# Nanobody mutants against a bacterial Appr-1-p processing domain protein

Target, a bacterial Appr-1-p processing domain protein: MEVTQGDITKLKVDAIVNAANTTLRGGGGVDGAIHRAAGPGLDVACAKFGGCATGEARITPGFNLPATFIIHTPGPVWQGGHHHEASLLANSYRNSLQLAVANGCRTVAFPSISTGVYAYPLDQAAPLAIATIQHFLGNNSQLDRVTMVCFDARTYAAYQRALEQN

Starting nanobody, numbered sequentially rather than by an antibody scheme: QVQLVESGGGLVQAGGSLRLSCAASGSISSIIFMGWYRQAPGKERELVAAITDDGGSTYYADSVKGRFTISRDNAKNTVYLQMNSLKPEDTAVYYCAALNALDSRIYWGQGTQVTVSS

Co-folded model of the target and the binder:
Amino acid sequence: MEVTQGDITKLKVDAIVNAANTTLRGGGGVDGAIHRAAGPGLDVACAKFGGCATGEARITPGFNLPATFIIHTPGPVWQGGHHHEASLLANSYRNSLQLAVANGCRTVAFPSISTGVYAYPLDQAAPLAIATIQHFLGNNSQLDRVTMVCFDARTYAAYQRALEQN
Amino acid sequence: QVQLVESGGGLVQAGGSLRLSCAASGSISSIIFMGWYRQAPGKERELVAAITDDGGSTYYADSVKGRFTISRDNAKNTVYLQMNSLKPEDTAVYYCAALNALDSRIYWGQGTQVTVSS
């Protein structure tokens, strides 16, 4: 797996992951950027699911994105760490990877889930994400490349440290 | 659990028309989107057109807007792609796809070749 800094909406991969909310109907941050770049067809598709529980995942076409698919997953809102946030965040990564494999993807790109407005502490989220993804890759040979796409330098540095320590 | 069968591909001269069909069978009650992807040699697979289960919303790639029309016959569980004003750049294998909400999986047909000669 690799870590990079950049704009996930520009990646030409089989699937990008969207840090969604439980309505799947768009929002701010990377979710808003993905909806804007994909165009209005994405919200039409997302509405048909009728929502998605935290830690679960749903797949849609990529629409106007270079990526073939988008995998939408609501991560946990940080509430201090005693509301199963760690297991829910791990589920978002695991279930997104499982869904990517089920849909024949070989290349997957993630944003940093829950570390924006949802306020999951980055120094806890990054090691958990890296560990979850690497454990999945150790048990799955179909995926050729998983990329963590960091919006800014602070996030990039945190994921680089987590990748080096794992 | 979902089977998709495409038909209607072939060879046509530039400026001509083709109509693709895709019949869905099996566990189809949870299909929420059907559509068409295409893949030209050496290129990535791209979404061309899609339609909701109720026919109320459609999507078209910019490269085909105004030339291609997607429609569906709910009684036959079949979607159609009417392809007009065809260009050599439309040459590809066209794949029918269906998104099943119950298992969150995209099901694929085997593909049908469309070749547009200049």

All structures and effects described here were predicted by models, and none was checked by experiment.

## Contacts across the three CDRs

The predicted effect of F33V/R105A on binding was negative. In CDR1, Phe33 had rested against Val44 and Ala45 of a target helix, whereas the smaller valine reached only Ala45. In CDR3, Arg105 had hydrogen-bonded to the backbone of target Ala102, and alanine merely grazed target Ile59 and Asn103. Framework Leu47 also lost contact with target Pro61, while framework Glu44 moved away from the like-charged target Asp14. Either truncation could have caused the decline.

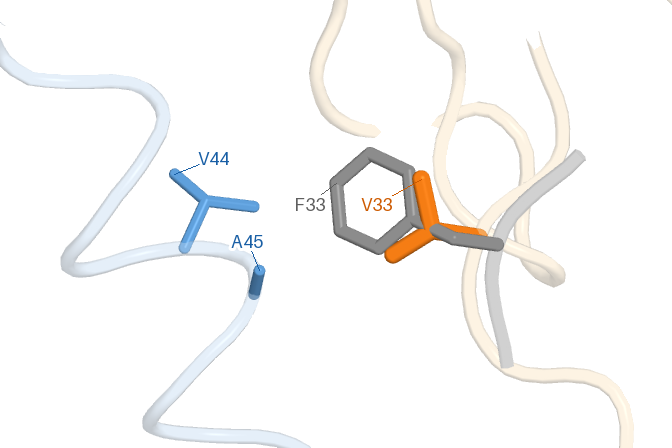
F33V beside target Val44 and Ala45, with the old side chain in gray, the new one in orange and target residues in blue. In every panel, a dashed line is a polar contact in that particular model; some don't hold up in repeat predictions, and the text doesn't count them.

The expected effect of Y59L on affinity was strongly detrimental. Tyr59, in CDR2, had lain against Phe63 in a target loop and hydrogen-bonded to the neighboring Asn64. The mutant could not be placed reliably on the target, so its contacts were unknown. Leucine is hydrophobic but has neither a ring nor a hydroxyl, which suggested that this loop needed more than a nonpolar partner.

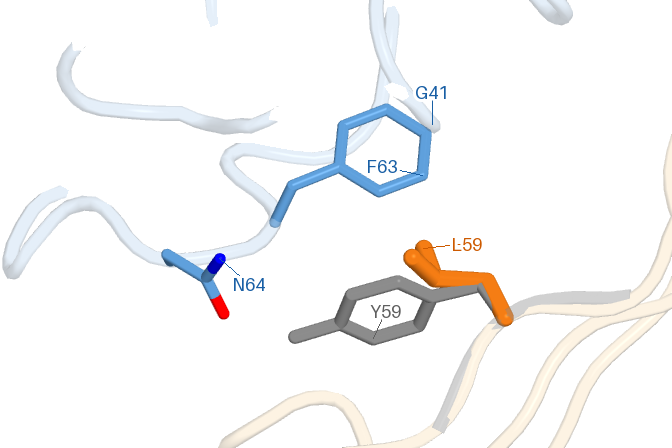
Y59L laid onto the earlier design's pose, with target Gly41, Phe63 and Asn64.

The I106L mutant was predicted to engage the target less strongly than the parent sequence did. Ile106, in CDR3, had touched the target strand residues Ile59 and Phe69, and its backbone had hydrogen-bonded to target Asn103. Leucine kept that bond and the Phe69 contact but lost Ile59, and binder Ser57 slipped away from target Val44. Since leucine and isoleucine are isomers, how the side chain covered this hydrophobic patch probably mattered.

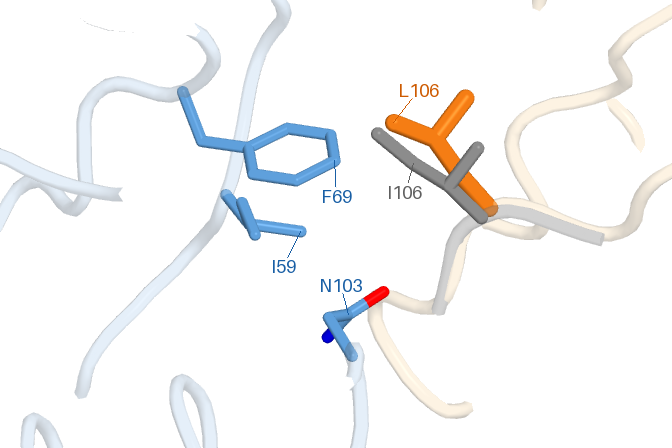
I106L with target Ile59, Phe69 and Asn103.

With I32L on the binder, predicted binding was far down against the parent sequence. Ile32, in CDR1, had nestled against Lys48 and Phe49 of the target helix, and the leucine mutant had no dependable binding geometry. Moving the branch point outward may have spoiled the fit or changed the shape of CDR1.

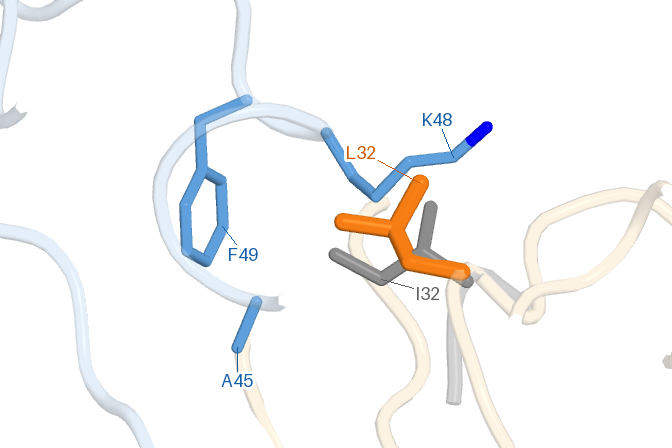
I32L with target Ala45, Lys48 and Phe49.

## CDR2 and the target's helix and Phe63 loop

Between the parent sequence and S57D/Y59S, the better predicted binder was the parent, by a wide margin. Binder Ser57 had contacted target Val44, and aspartate put a charge near that nonpolar side chain. Serine at binder position 59 retained a hydroxyl but was probably too short to stand in for tyrosine at target Phe63 and Asn64. No trustworthy complex emerged, and the mutations could not be judged separately.

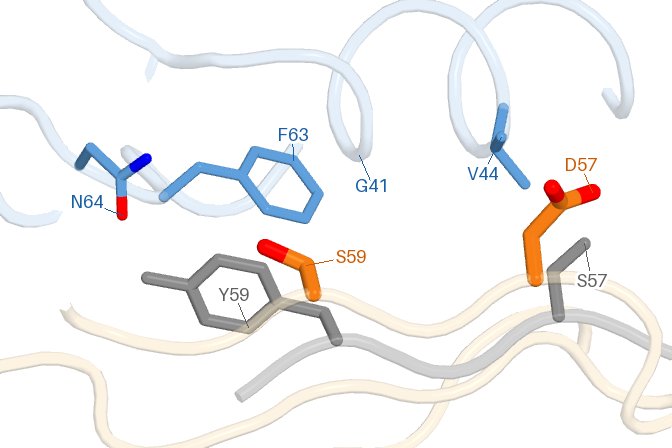
S57D/Y59S with target Gly41, Val44, Phe63 and Asn64.

Much weaker binding was computed for I32W/Y59I, and its position on the target was uncertain. Tryptophan may have been too bulky for the place Ile32 had held against target Lys48 and Phe49. Isoleucine at binder position 59, like leucine, offered no ring for target Phe63 and no side-chain hydrogen bond for Asn64. Either mutation might have been enough.

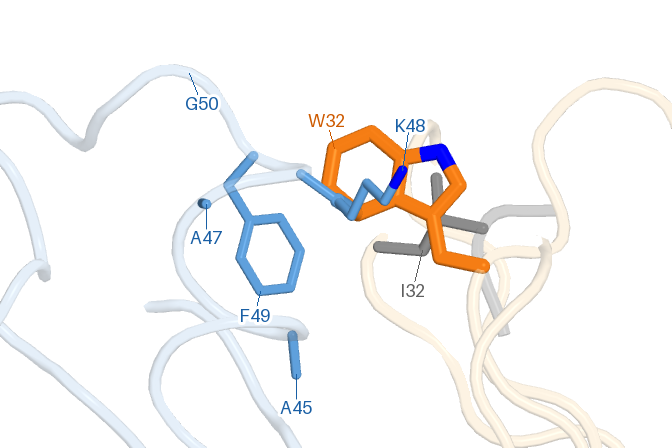
I32W with target Ala45, Ala47, Lys48, Phe49 and Gly50.

The modelled effect of Y59K/L99F on binding was strongly negative, with no credible placement of the binder. Lysine can donate hydrogen bonds, but its flexible, charged chain was probably a poor substitute for a flat ring against target Phe63. In CDR3, binder Leu99 had touched target Phe49, and phenylalanine added bulk there. Because Tyr59 was replaced too, the mutant said little about position 99.

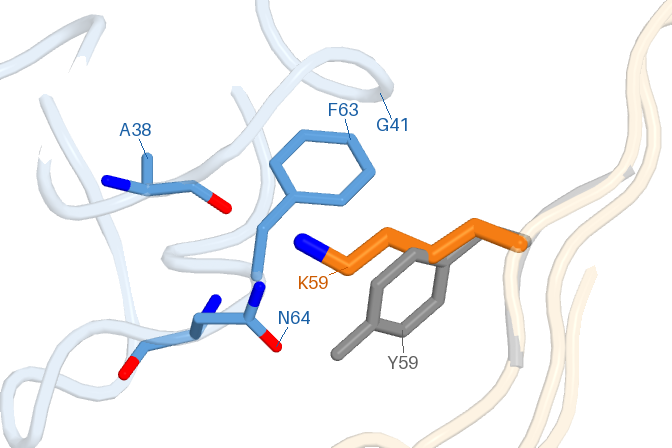
Y59K laid onto the earlier design's pose, with target Ala38, Gly41, Phe63 and Asn64.

For affinity, T52V/Y59N was predicted to be highly detrimental. Thr52, in CDR2, had leaned on target Lys48, which also formed salt bridges with binder Asp53 and Asp54. Valine preserved threonine's shape but removed its hydroxyl from this polar neighborhood. Asparagine at binder position 59 could form hydrogen bonds but lacked tyrosine's reach and aromatic surface. The complex was too uncertain to read, and the loss of Tyr59 alone could have explained the result.

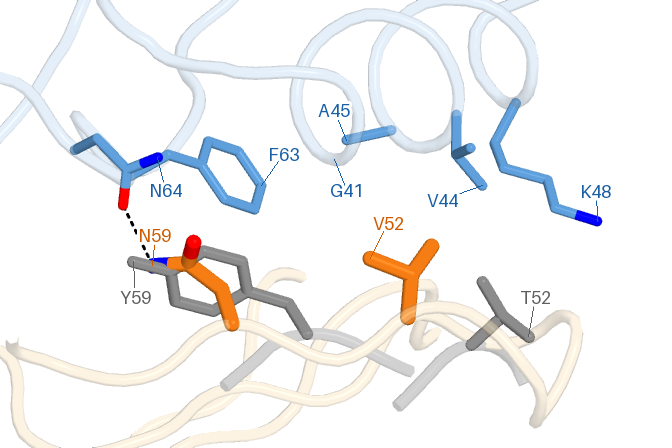
T52V/Y59N with target Gly41, Val44, Ala45, Lys48, Phe63 and Asn64.

The S57A/A101P mutant was expected to engage the target far less strongly than the parent sequence did, and it found no convincing orientation. Binder Ser57 had contacted target Val44, and Ala101, in CDR3, had contacted target Phe49. Removing a hydroxyl beside a valine seemed mild, whereas proline restricts the backbone and removes its amide hydrogen. A distorted CDR3 was therefore plausible, although neither mutation was examined alone.

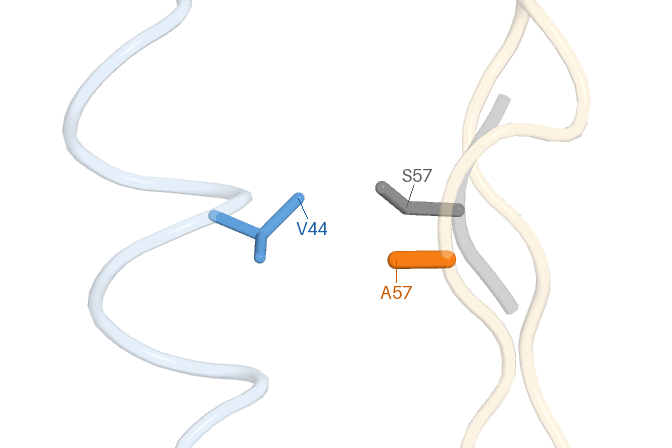
S57A with target Val44.

## CDR3 and the target's strands and Asn103 helix

With L99P/S104R on the binder, modelled binding fell far below that of the parent sequence, and the docking was unreliable. Binder Ser104 had fitted against target Arg58 and Leu99, hydrogen-bonding to the backbone of target Ile59 and, through its own backbone, to Asn103. Arginine may have crowded this site and brought positive charge next to Arg58. Proline, meanwhile, replaced the binder leucine that had touched target Phe49 and could have bent CDR3. Their shares of the loss were unknown.

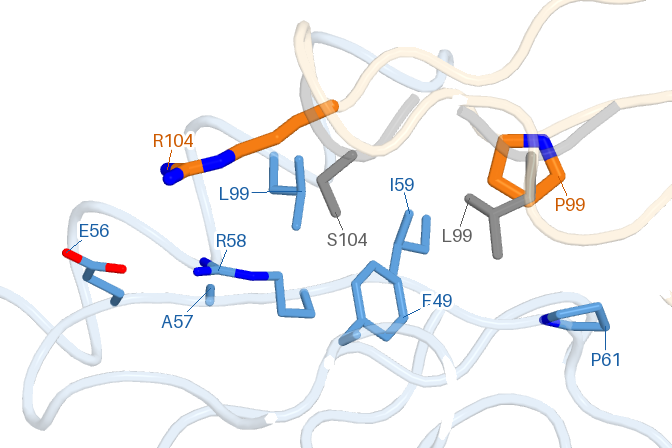
L99P/S104R laid onto the earlier design's pose, with target Phe49, Glu56, Ala57, Arg58, Ile59, Pro61 and Leu99.

Between the parent sequence and R105I, the better predicted binder was the mutant, by a wide margin. Arginine's hydrogen bond to the backbone of target Ala102 gave way to nonpolar contact between isoleucine and the same helix residue. An exposed hydrogen bond competes with water and may have been worth less than covering Ala102 with a compact hydrophobic side chain. Alanine, tried earlier alongside F33V, had been too short to provide that cover. R105I was carried forward into the parent sequence.

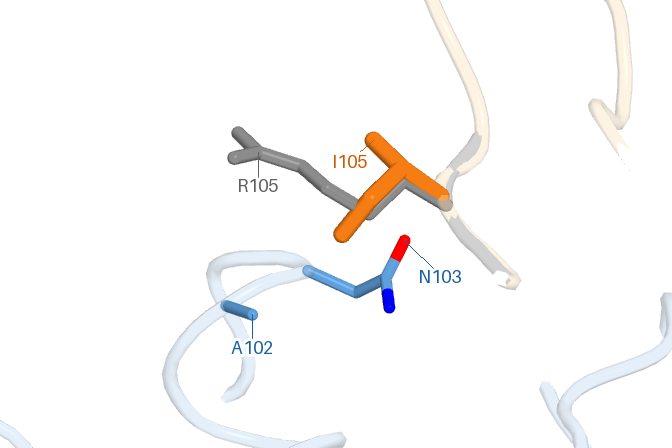
R105I with target Ala102 and Asn103.

Weaker binding was computed for D103I than for the new parent sequence. Binder residue 103 only brushed target Leu99, whether it was aspartate or isoleucine. The losses appeared nearby: binder Leu99 left target Phe49, and Ser104 lost its contact with target Arg58 and its hydrogen bond to the Ile59 backbone. Asp103 may thus have helped hold CDR3 in shape while contributing little directly.

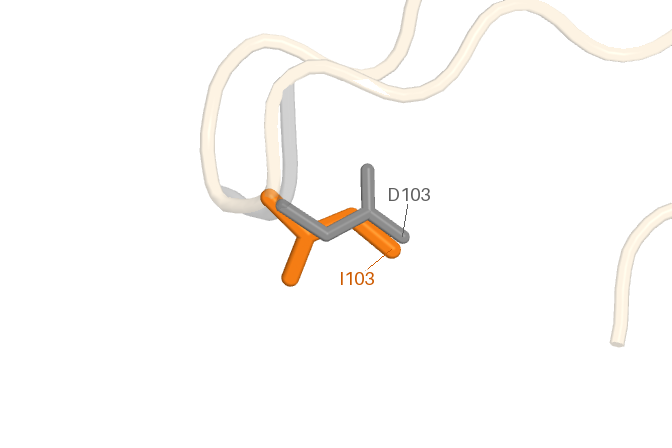
D103I, with no target residue close enough to be drawn.

The predicted effect of S57N on binding was about neutral. In the current parent sequence, this CDR2 serine only skimmed target Val44, and the longer asparagine made fuller contact. A polar amide against a valine probably offered little gain, and Ser57 was retained.

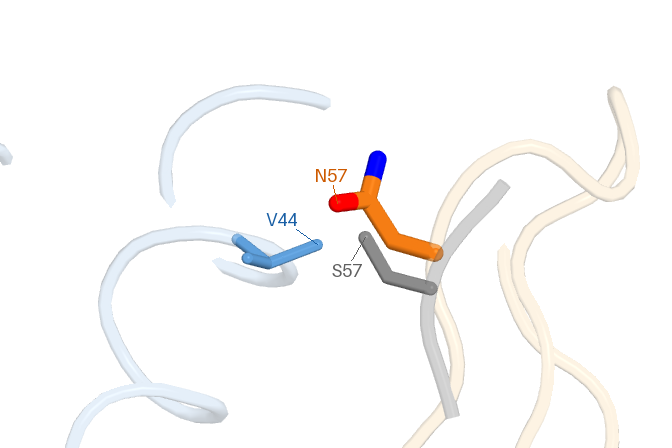
S57N with target Val44.

The expected effect of I106F on affinity was beneficial. Phenylalanine preserved isoleucine's contacts with target Ile59 and Phe69 and the backbone hydrogen bond to Asn103, and it extended to target Thr60 and Pro61. The broad ring apparently covered more of this largely nonpolar strand surface, consistent with the decline when leucine covered less. I106F joined R105I in the parent sequence.

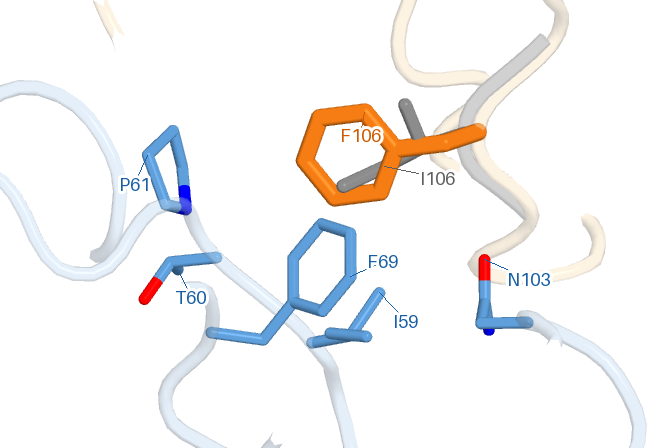
I106F with target Ile59, Thr60, Pro61, Phe69 and Asn103.

## Around target Pro61 and Phe63

The F33L/A101K mutant was predicted to engage the target more strongly than the parent sequence did. Binder Phe33 had by now touched only target Ala45, and leucine contacted target Pro61 instead, joining Phe106 on that residue. Lys101 maintained alanine's contact with target Phe49, presumably through its hydrocarbon stem, and formed no salt bridge. Closer packing around Pro61 or a longer chain against Phe49 could have helped, but neither was isolated. Both mutations entered the parent sequence.

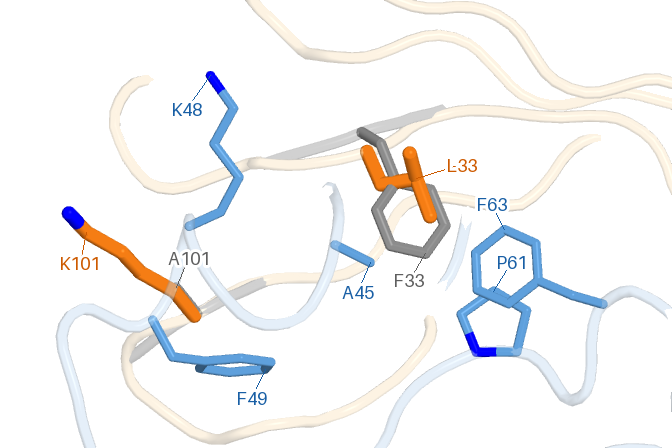
F33L/A101K with target Ala45, Lys48, Phe49, Pro61 and Phe63.

With Y59V/F106Y on the binder, predicted binding was far down against the parent sequence. Binder Val59 still touched target Phe63 but lost the hydrogen bonds that tyrosine had made to the Phe63 backbone and to Asn64. Tyr106 kept target Ile59, Pro61 and Phe69 and the backbone bond to Asn103, but it lost Thr60 and gained no bond through its hydroxyl. The earlier Y59L result made position 59 the likelier cause, although a cost from F106Y could not be excluded.

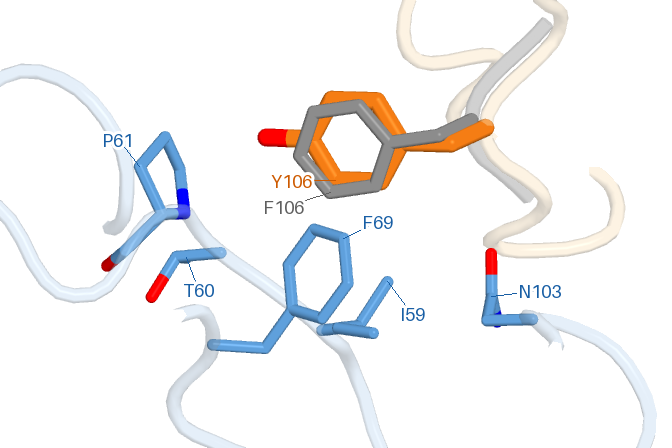
F106Y with target Ile59, Thr60, Pro61, Phe69 and Asn103.

## What the predictions favored

The best design was F33L/A101K/R105I/I106F, which had a confidently modelled interface and was predicted to bind far better than the starting nanobody.

Its sequence was: QVQLVESGGGLVQAGGSLRLSCAASGSISSIILMGWYRQAPGKERELVAAITDDGGSTYYADSVKGRFTISRDNAKNTVYLQMNSLKPEDTAVYYCAALNKLDSIFYWGQGTQVTVSS

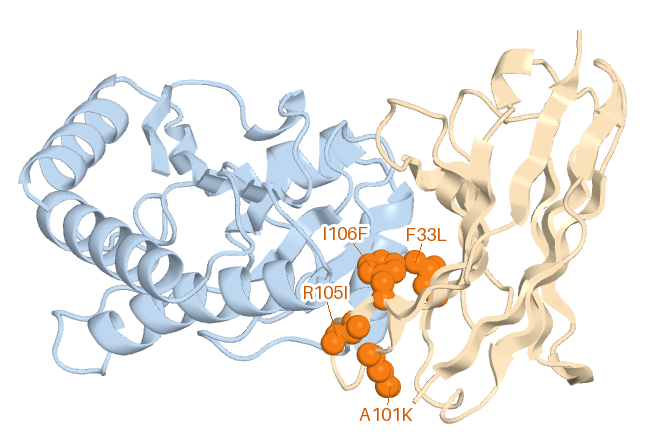
The final complex, with the target in pale blue, the binder in pale orange and side chains that differ from the start as orange spheres.

The predictions favored hydrophobic coverage by CDR3: isoleucine at binder position 105 against target Ala102, and phenylalanine at 106 across target Ile59, Thr60, Pro61 and Phe69. Leu33 and Lys101 were favored as a pair, against target Pro61 and Phe49 respectively. The small, polar Ser104 remained hydrogen-bonded to the target, apparently supported by binder Asp103.

Elsewhere, the models favored keeping binder Tyr59, with its ring and hydroxyl at the target's Phe63 and Asn64 loop, and Ile32 against target Lys48 and Phe49. Binder Asp53 and Asp54 supplied negative charge for Lys48, though neither was varied. Position 57 accepted serine or asparagine about equally.

The clearest changes to avoid were replacement of Tyr59, leucine at 32 or 106, and isoleucine at 103. Proline at 99 or 101, tryptophan at 32 and arginine at 104 also appeared in much weaker predicted binders, but only alongside other mutations, so the case against each was less certain.